The target is an NADH:flavin oxidoreductase/NADH oxidase N-terminal domain-containing protein from Bacillota.

Target sequence: MEKGGAGMSVLASPIRVGNLEINNRLVLPPMATAKSTENGEVTDALCAYYAEKSAGGSLGLIITEHSFVHPRGQASAGQLSIAKDSDIVGLKKLTTVIHQNQTKAFAQISHAGGLAKQAIIGAEPLSASATVFPKVSRAEGIPKQMTVKEIQHVISAFVAAAVRAKEAGFDGVELHSAHGYLLNQFYSPLINKRRDAYRGDQISGRIKLHLEIIRGIQKQVGMDFPIAVRLGASDYLPGGTSIEDSVIAAKAFEEAGVCLIDVSGGFSFYTHPHTKKEGYFCDLSEVLKKSVHIPVILTGGVVTASAAEDLLVSNKADMIGVGRAILKDSNWASEALAALE

Starting minibinder: MFFDYKDDRDELIWVVYVQVMFDLSQVGDLDSYEKAEEVAESIAKAVEDEDLDADEVKEIAAEELREFIKKAKGKIKKALKELLEYVENFEFN

The predicted pose of the binder on its target:
């Protein structure tokens, strides 16, 4: 296998994501930190965490922990908020510390939907359909099926969140359509049993909400503001999301102006039922990378520099997300790049 | 450990494994991610005997969780107790 450029590893080489030049292929993926206030506000501890992880400039991209776009979509106590204009000032502090070493920052924006807990949101959870969720999800019960008007309110909340993210200095947003949250609930045929324009028996219906959010964001912040999608590309459950439908979806997202696909599991969450090998979603990412021209991120169990490089050289992905290894060792990225010199 | 949904046993093992990994990681500190992996792998090893049926796997997974609960503190302990309750009340299709 050859290194990218004149002796430079592919991992160390820059990549274009939309109109952004990202310095290398390493991504810190979204991971909860529990460092927000009770109201989801940025704290000094949270800023210190992201400053530490971005120190030295060895990460190309940080996608921050998922932030809820509306109080009805809060997934857990103390989750980061992007639901209010008053959140912008704290989020600016966060992007400022990430940018100090020229790491790019995307805000992951999310709505828990049917996985919300009534004790947290103070209301009945909402979803694509009033469906029993897969046992792995631990949904508290059968959520209420959203009306079209409620869907329109969710679209507005995602769009407003993207406006706040841009105002706060984020370089882009990532729509969270994985791990069983609301956009995944529309995307997965396990959950979406609708018969209207958002119908679950056709991939076009299952991505209609996504495309409306994307269009709404572009109308408000322009075509040049990067939009990524974290896609639960397979549920690994009988009757669930298929990679074939995910190819159709990724092509539609690319055509709509999405600049980055972040591959993960759907109702398998971030785990793979059949392997723990480094880059364990690589079969999904490879198929999607062959199907679109926009970059694809692969995350899953990567702990060695050589595995990260091999995945890139063998065309399994364009960028590598490294979660737990970086949580354990803030110097992991700099050491990995140095090891490949 | 590989899961292919062959029977009730495989379903339970997968559900417990994924829920341990997901629930504990959502507590959101560094120790919780390491603990999630430790707990999930310990349960997977304890139930690896293919002769165990679904009820036996359920009982063994619950006992593993009880052992981790004895040593756990704070938010991790609360999350493990909630997971134990879920496992104890797990119903097959």

Nothing here is measured: every structure and outcome is a computed prediction.

Q: Glu41, in the binder's second helix, forms a salt bridge with the target's Lys276. Does E41K improve predicted recognition?

A: No, it worsens sharply, and no reliable complex emerges. Placing one lysine opposite another probably turns attraction into repulsion.

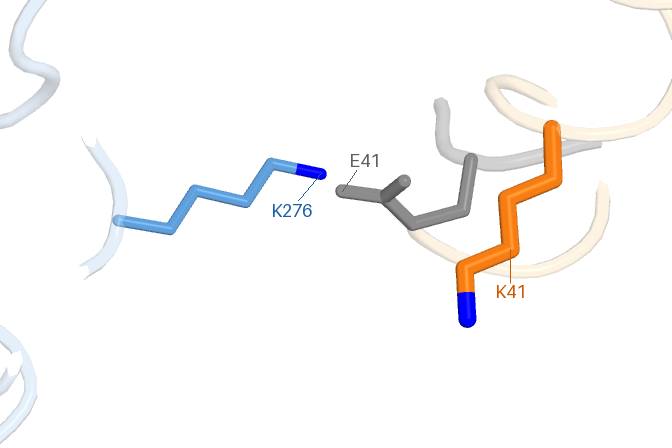
E41K beside the target's Lys276, with the old side chain gray, the new one orange and target residues blue. Each close-up shows one of several predicted models, with close polar atoms joined by dashes; a bond that most other predictions lack is treated as absent in the text.

Q: The binder's loop residue Asp29 just grazes the target's Thr33. Is the D29Y variant predicted to bind more strongly?

A: No, it appears weaker. Its placement is uncertain, so contacts cannot explain the loss.

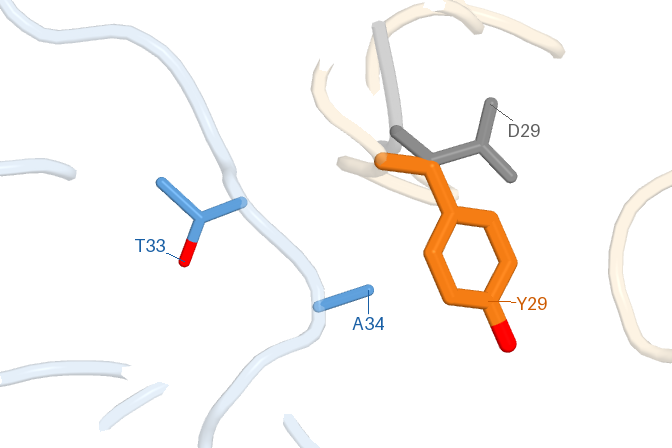
D29Y with the target's Thr33 and Ala34.

Q: The binder's Ser25, in helix 1, hydrogen-bonds to the target's Tyr270, while Glu37, in helix 2, brushes the target's Arg324 and Lys328. True or false: S25N+E37F would outperform the best design so far.

A: False, it is predicted to underperform. Asn25 keeps the bond and leans on Tyr270, and Phe37 rests against Arg324. Losing an acid near basic residues may hurt, but neither edit is tested alone.

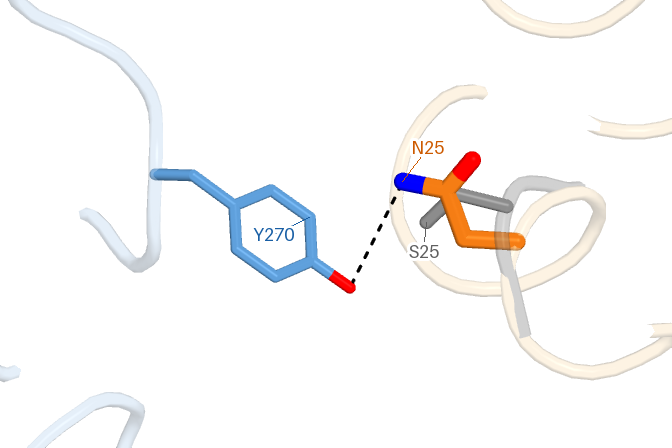
S25N with the target's Tyr270.

Q: Val18, in the binder's first helix, rests against the target's Phe269. Does V18E improve modelled recognition?

A: No, recognition falls steeply, and the binder cannot be placed with confidence. Burying a charge at this hydrophobic contact is probably costly.

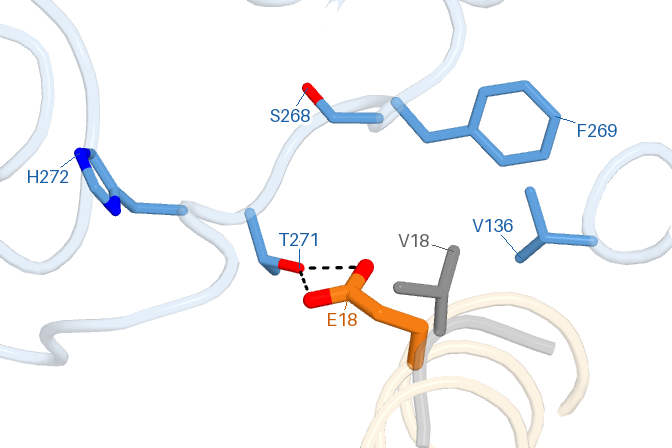
V18E amid the target's Val136, Ser268 and Phe269.

Q: Glu82, in the binder's fourth helix, only skims the target's Arg138. Is E82W predicted to bind more strongly?

A: No, it appears weaker. Trp82 lies against Arg138, but the binder loses contacts with the target's Lys135, Thr271 and His274. The bulky ring may unsettle the fit.

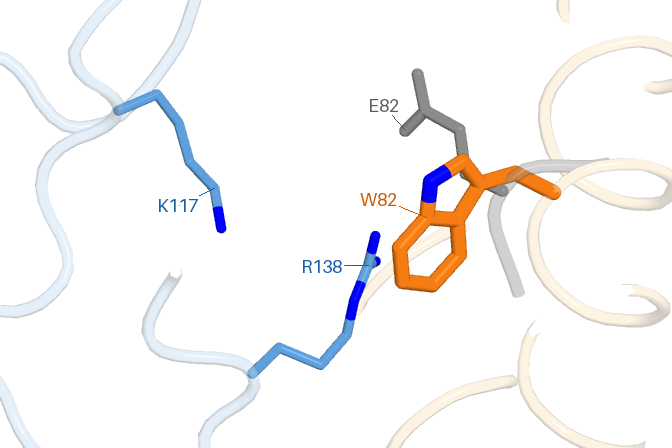
E82W with the target's Lys117 and Arg138.

Q: Gln19, in binder helix 1, hydrogen-bonds to the backbone of the target's Lys135 and Val136 and touches its Arg138. True or false: Q19S would outperform the best design so far.

A: True, it is predicted to do better, and the edit is kept. Ser19 makes only faint contact with Val136 and Arg138, while the binder's Glu41 settles against the target's Lys276. A shorter side chain may let the helix seat more comfortably, despite the lost bonds.

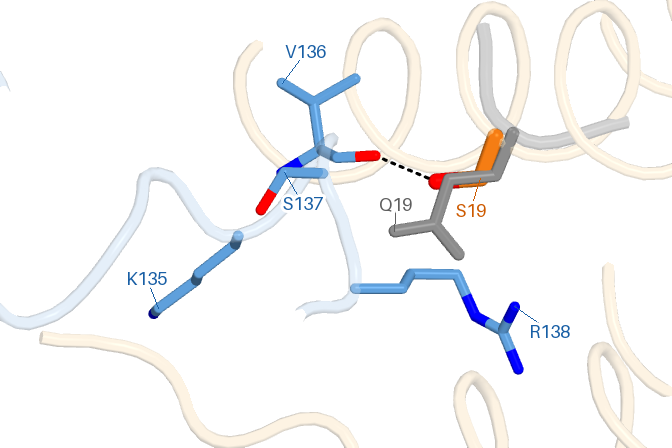
Q19S beside target residues Lys135 through Arg138.

Q: The binder's Phe22, in helix 1, contacts the target's Phe269, and its loop residue Gly28 grazes the target's Ala32, Thr33 and Ala34. Does F22A+G28A improve predicted recognition?

A: No, recognition worsens. Ala28 gains a backbone hydrogen bond to Ala32 and meets the target's Met31, Thr33 and Leu327, but Ala22 no longer reaches Phe269. Losing the ring may outweigh those gains, though the edits' effects cannot be separated.

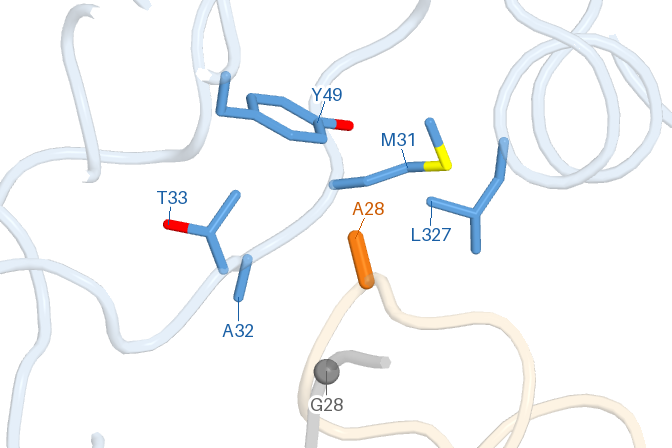
G28A near the target's Met31, Ala32 and Thr33, with the old binder laid onto the new pose.

Q: The binder's Phe22 still lies against the target's Phe269. Is F22H predicted to bind more strongly?

A: No, it appears comparable and is not adopted. His22 keeps the contact, suggesting that another flat aromatic ring can serve.

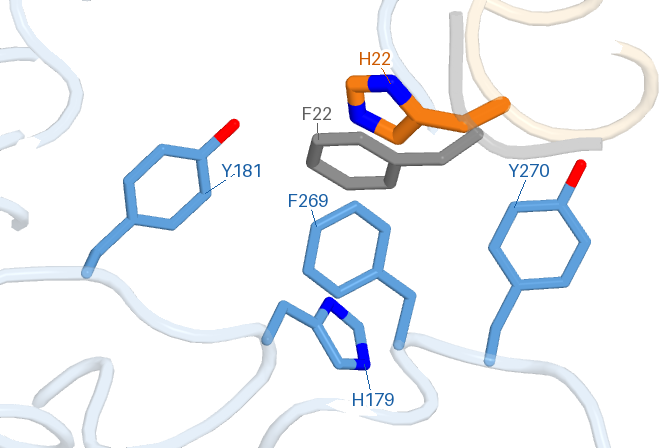
F22H with the target's His179, Tyr181, Phe269 and Tyr270.

Q: Val15, in binder helix 1, touches the target's Lys135 and Val136, and the binder's Glu37 now forms a salt bridge with the target's Arg324. True or false: V15I+E37R would outperform the best design so far.

A: False, it is predicted to fall far short, with no dependable binding arrangement. Arginine facing arginine is a plausible cause, but crowding by Ile15 could contribute.

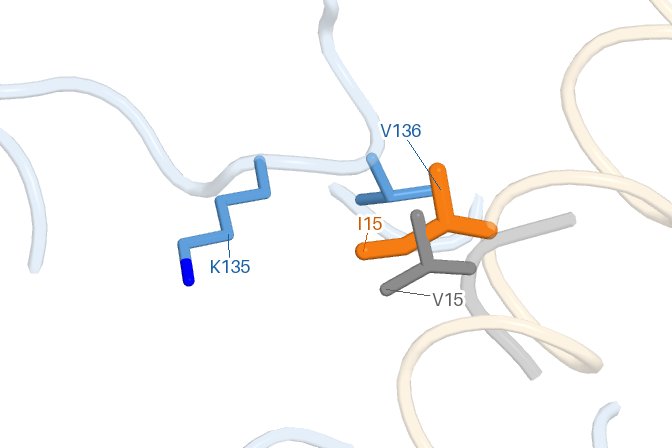
V15I with the target's Lys135 and Val136.

Q: Does F22E, replacing the binder ring that meets the target's Phe269, improve computed recognition?

A: No, recognition worsens. Glu22 touches the target's Phe269 and Tyr270, but a carboxylate probably suits these aromatic neighbours less well than a ring does.

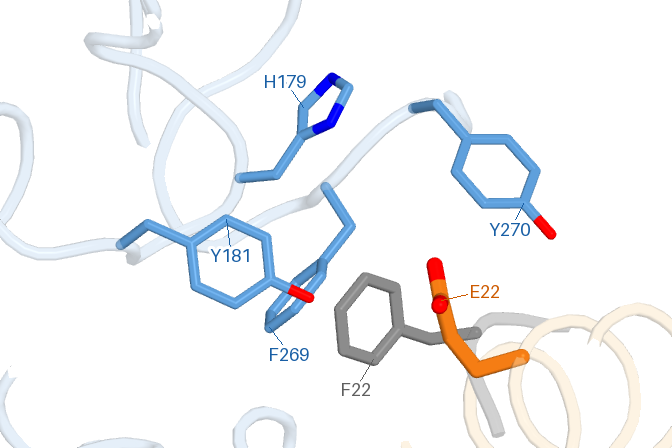
F22E with the target's His179, Tyr181, Phe269 and Tyr270.

Q: The binder's Glu41 both leans on and pairs with the target's Lys276. Is E41D predicted to bind more strongly?

A: No, it appears about equal, so Glu41 stays. Asp41 keeps the salt bridge, and the binder's Glu37 also pairs with Lys276. Given the lysine result, charge seems to matter more than length here.

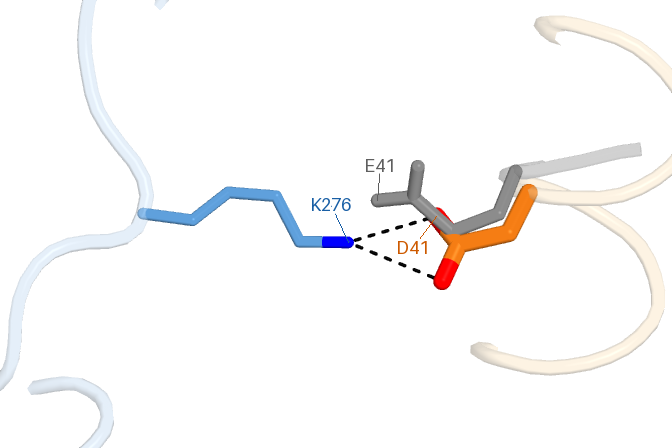
E41D with the target's Lys276.

Q: Phe2, in the binder's opening loop, rests on the target's His274, while the binder's Ser25 touches and hydrogen-bonds to the target's Tyr270. True or false: F2N+S25N would outperform the best design so far.

A: True, it is predicted to come out ahead, and both edits carry forward. Asn2 hydrogen-bonds to His274, and Asn25 preserves both interactions with Tyr270. The new polar contact may help, but credit cannot go to either edit alone.

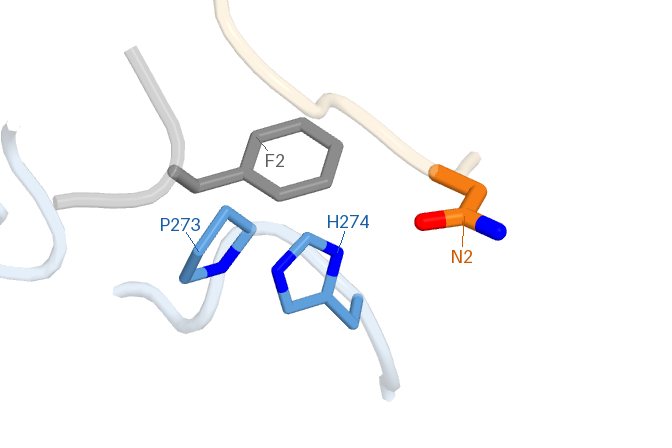
F2N by the target's Pro273 and His274, with the old binder laid onto the new pose.

Q: The binder's loop residue Tyr5 contacts the target's Leu237 and Pro238. Binder Tyr33, in helix 2, touches the target's Met31 and Leu327 and hydrogen-bonds to its Ala32 backbone. Does Y5F+Y33N improve predicted recognition?

A: No, it worsens greatly. Phe5 retains only Leu237, and Asn33 only Leu327. Asparagine is probably too short to fill the tyrosine's place, although both edits shed contacts.

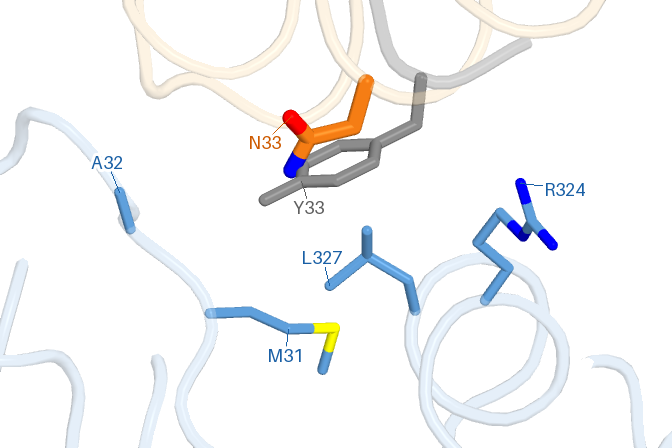
Y33N with the target's Met31, Ala32, Arg324 and Leu327.

Q: The binder's Gly28 skims target residues Ala32 through Ala34, and its Glu37 pairs with the target's Arg324. Is G28H+E37D predicted to bind more strongly?

A: No, it appears much weaker. His28 meets Ala32 and Asp37 keeps the salt bridge, yet contacts with the target's Lys135, Tyr270 and Pro273 are lost. Either a crowded loop or a shorter acid could disturb the fit.

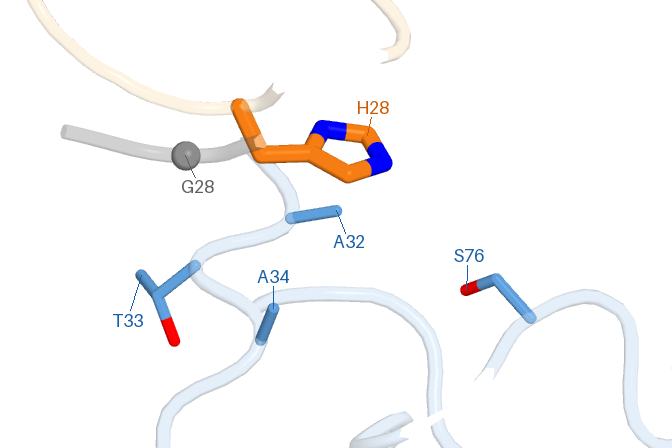
G28H with the target's Ala32, Thr33, Ala34 and Ser76.

Q: Lys45, in binder helix 2, has no lasting target contact, while Phe90, in the binder's tail, lies against the target's Lys135. True or false: K45E+F90Y would outperform the best design so far.

A: True, the prediction improves, and both edits are kept. Tyr90 adds a hydrogen bond to Lys135, while Glu45 stays clear of the target. The binder shifts, bringing its Phe3 against the target's Tyr236, Leu237 and Pro238. The hydroxyl, the charge reversal or both may be responsible.

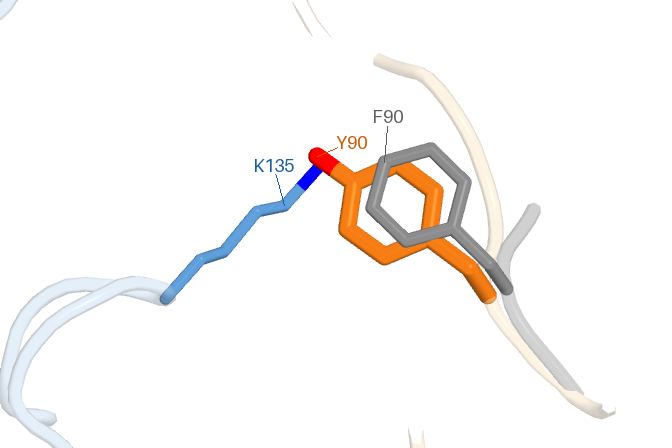
F90Y by the target's Lys135, with the old binder laid onto the new pose.

Q: The binder's Phe22 now nestles among the target's Leu115, Ser137 and Phe269. Does F22L improve predicted recognition?

A: No, it drops sharply. Leu22 touches the target's Phe269 and Tyr270 but loses Leu115 and Ser137. Since only histidine matches phenylalanine in earlier rounds, ring shape seems more important than hydrophobicity alone.

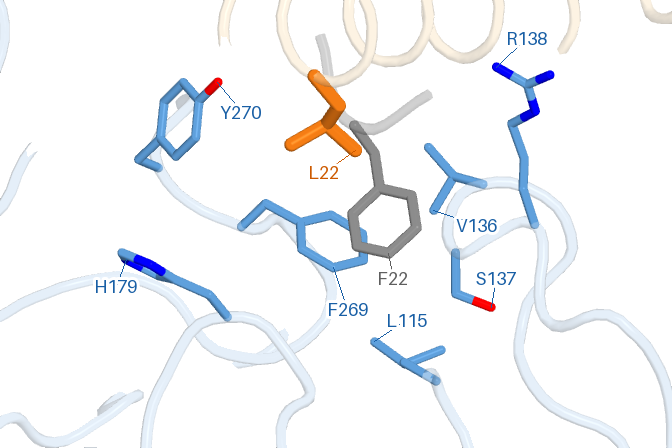
F22L amid the target's Leu115, Ser137, Phe269 and Tyr270.

Q: Which design is best overall?

A: The one carrying F2N+Q19S+S25N+K45E+F90Y. Its interface is modelled with confidence, and it is predicted to be far better than the start.

Final sequence: MNFDYKDDRDELIWVVYVSVMFDLNQVGDLDSYEKAEEVAESIAEAVEDEDLDADEVKEIAAEELREFIKKAKGKIKKALKELLEYVENYEFN

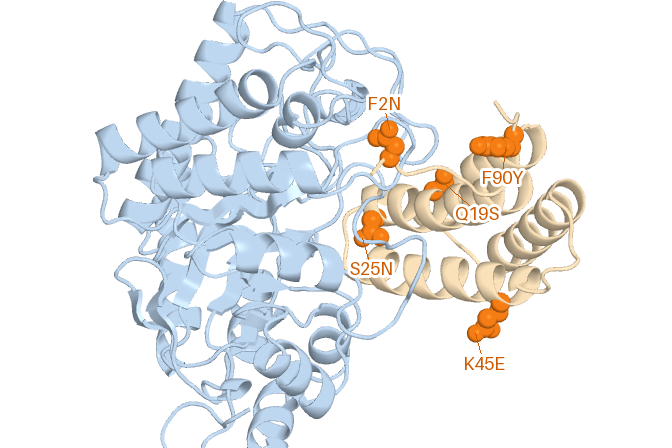
The final complex, with the target pale blue, the binder pale orange and side chains that differ from the start as orange spheres.

Q: What does this target want from a binder?

A: The predictions favor a helix laid along the target's 268–273 loop, presenting Trp14, a nonpolar Val18, Met21 and an aromatic ring at 22. A small serine suits binder position 19, ultimately hydrogen-bonding to the target's Arg138, which also pairs with the binder's Asp23.

In binder helix 2, they favor Tyr33 against the target's Met31 and Leu327, glutamate at 37 facing its Arg324, and either acid at 41 near its Lys276. The binder's Asn2, Asn25, Glu45 and Tyr90 are supported only as paired edits.

The predictions argue against lysine at binder position 41, glutamate at 18, nonaromatic residues at 22, and bulky rings at 29 or 82. Enlarging Gly28, shrinking Tyr33 and replacing Glu37 also fare poorly, though each is tried only alongside another edit.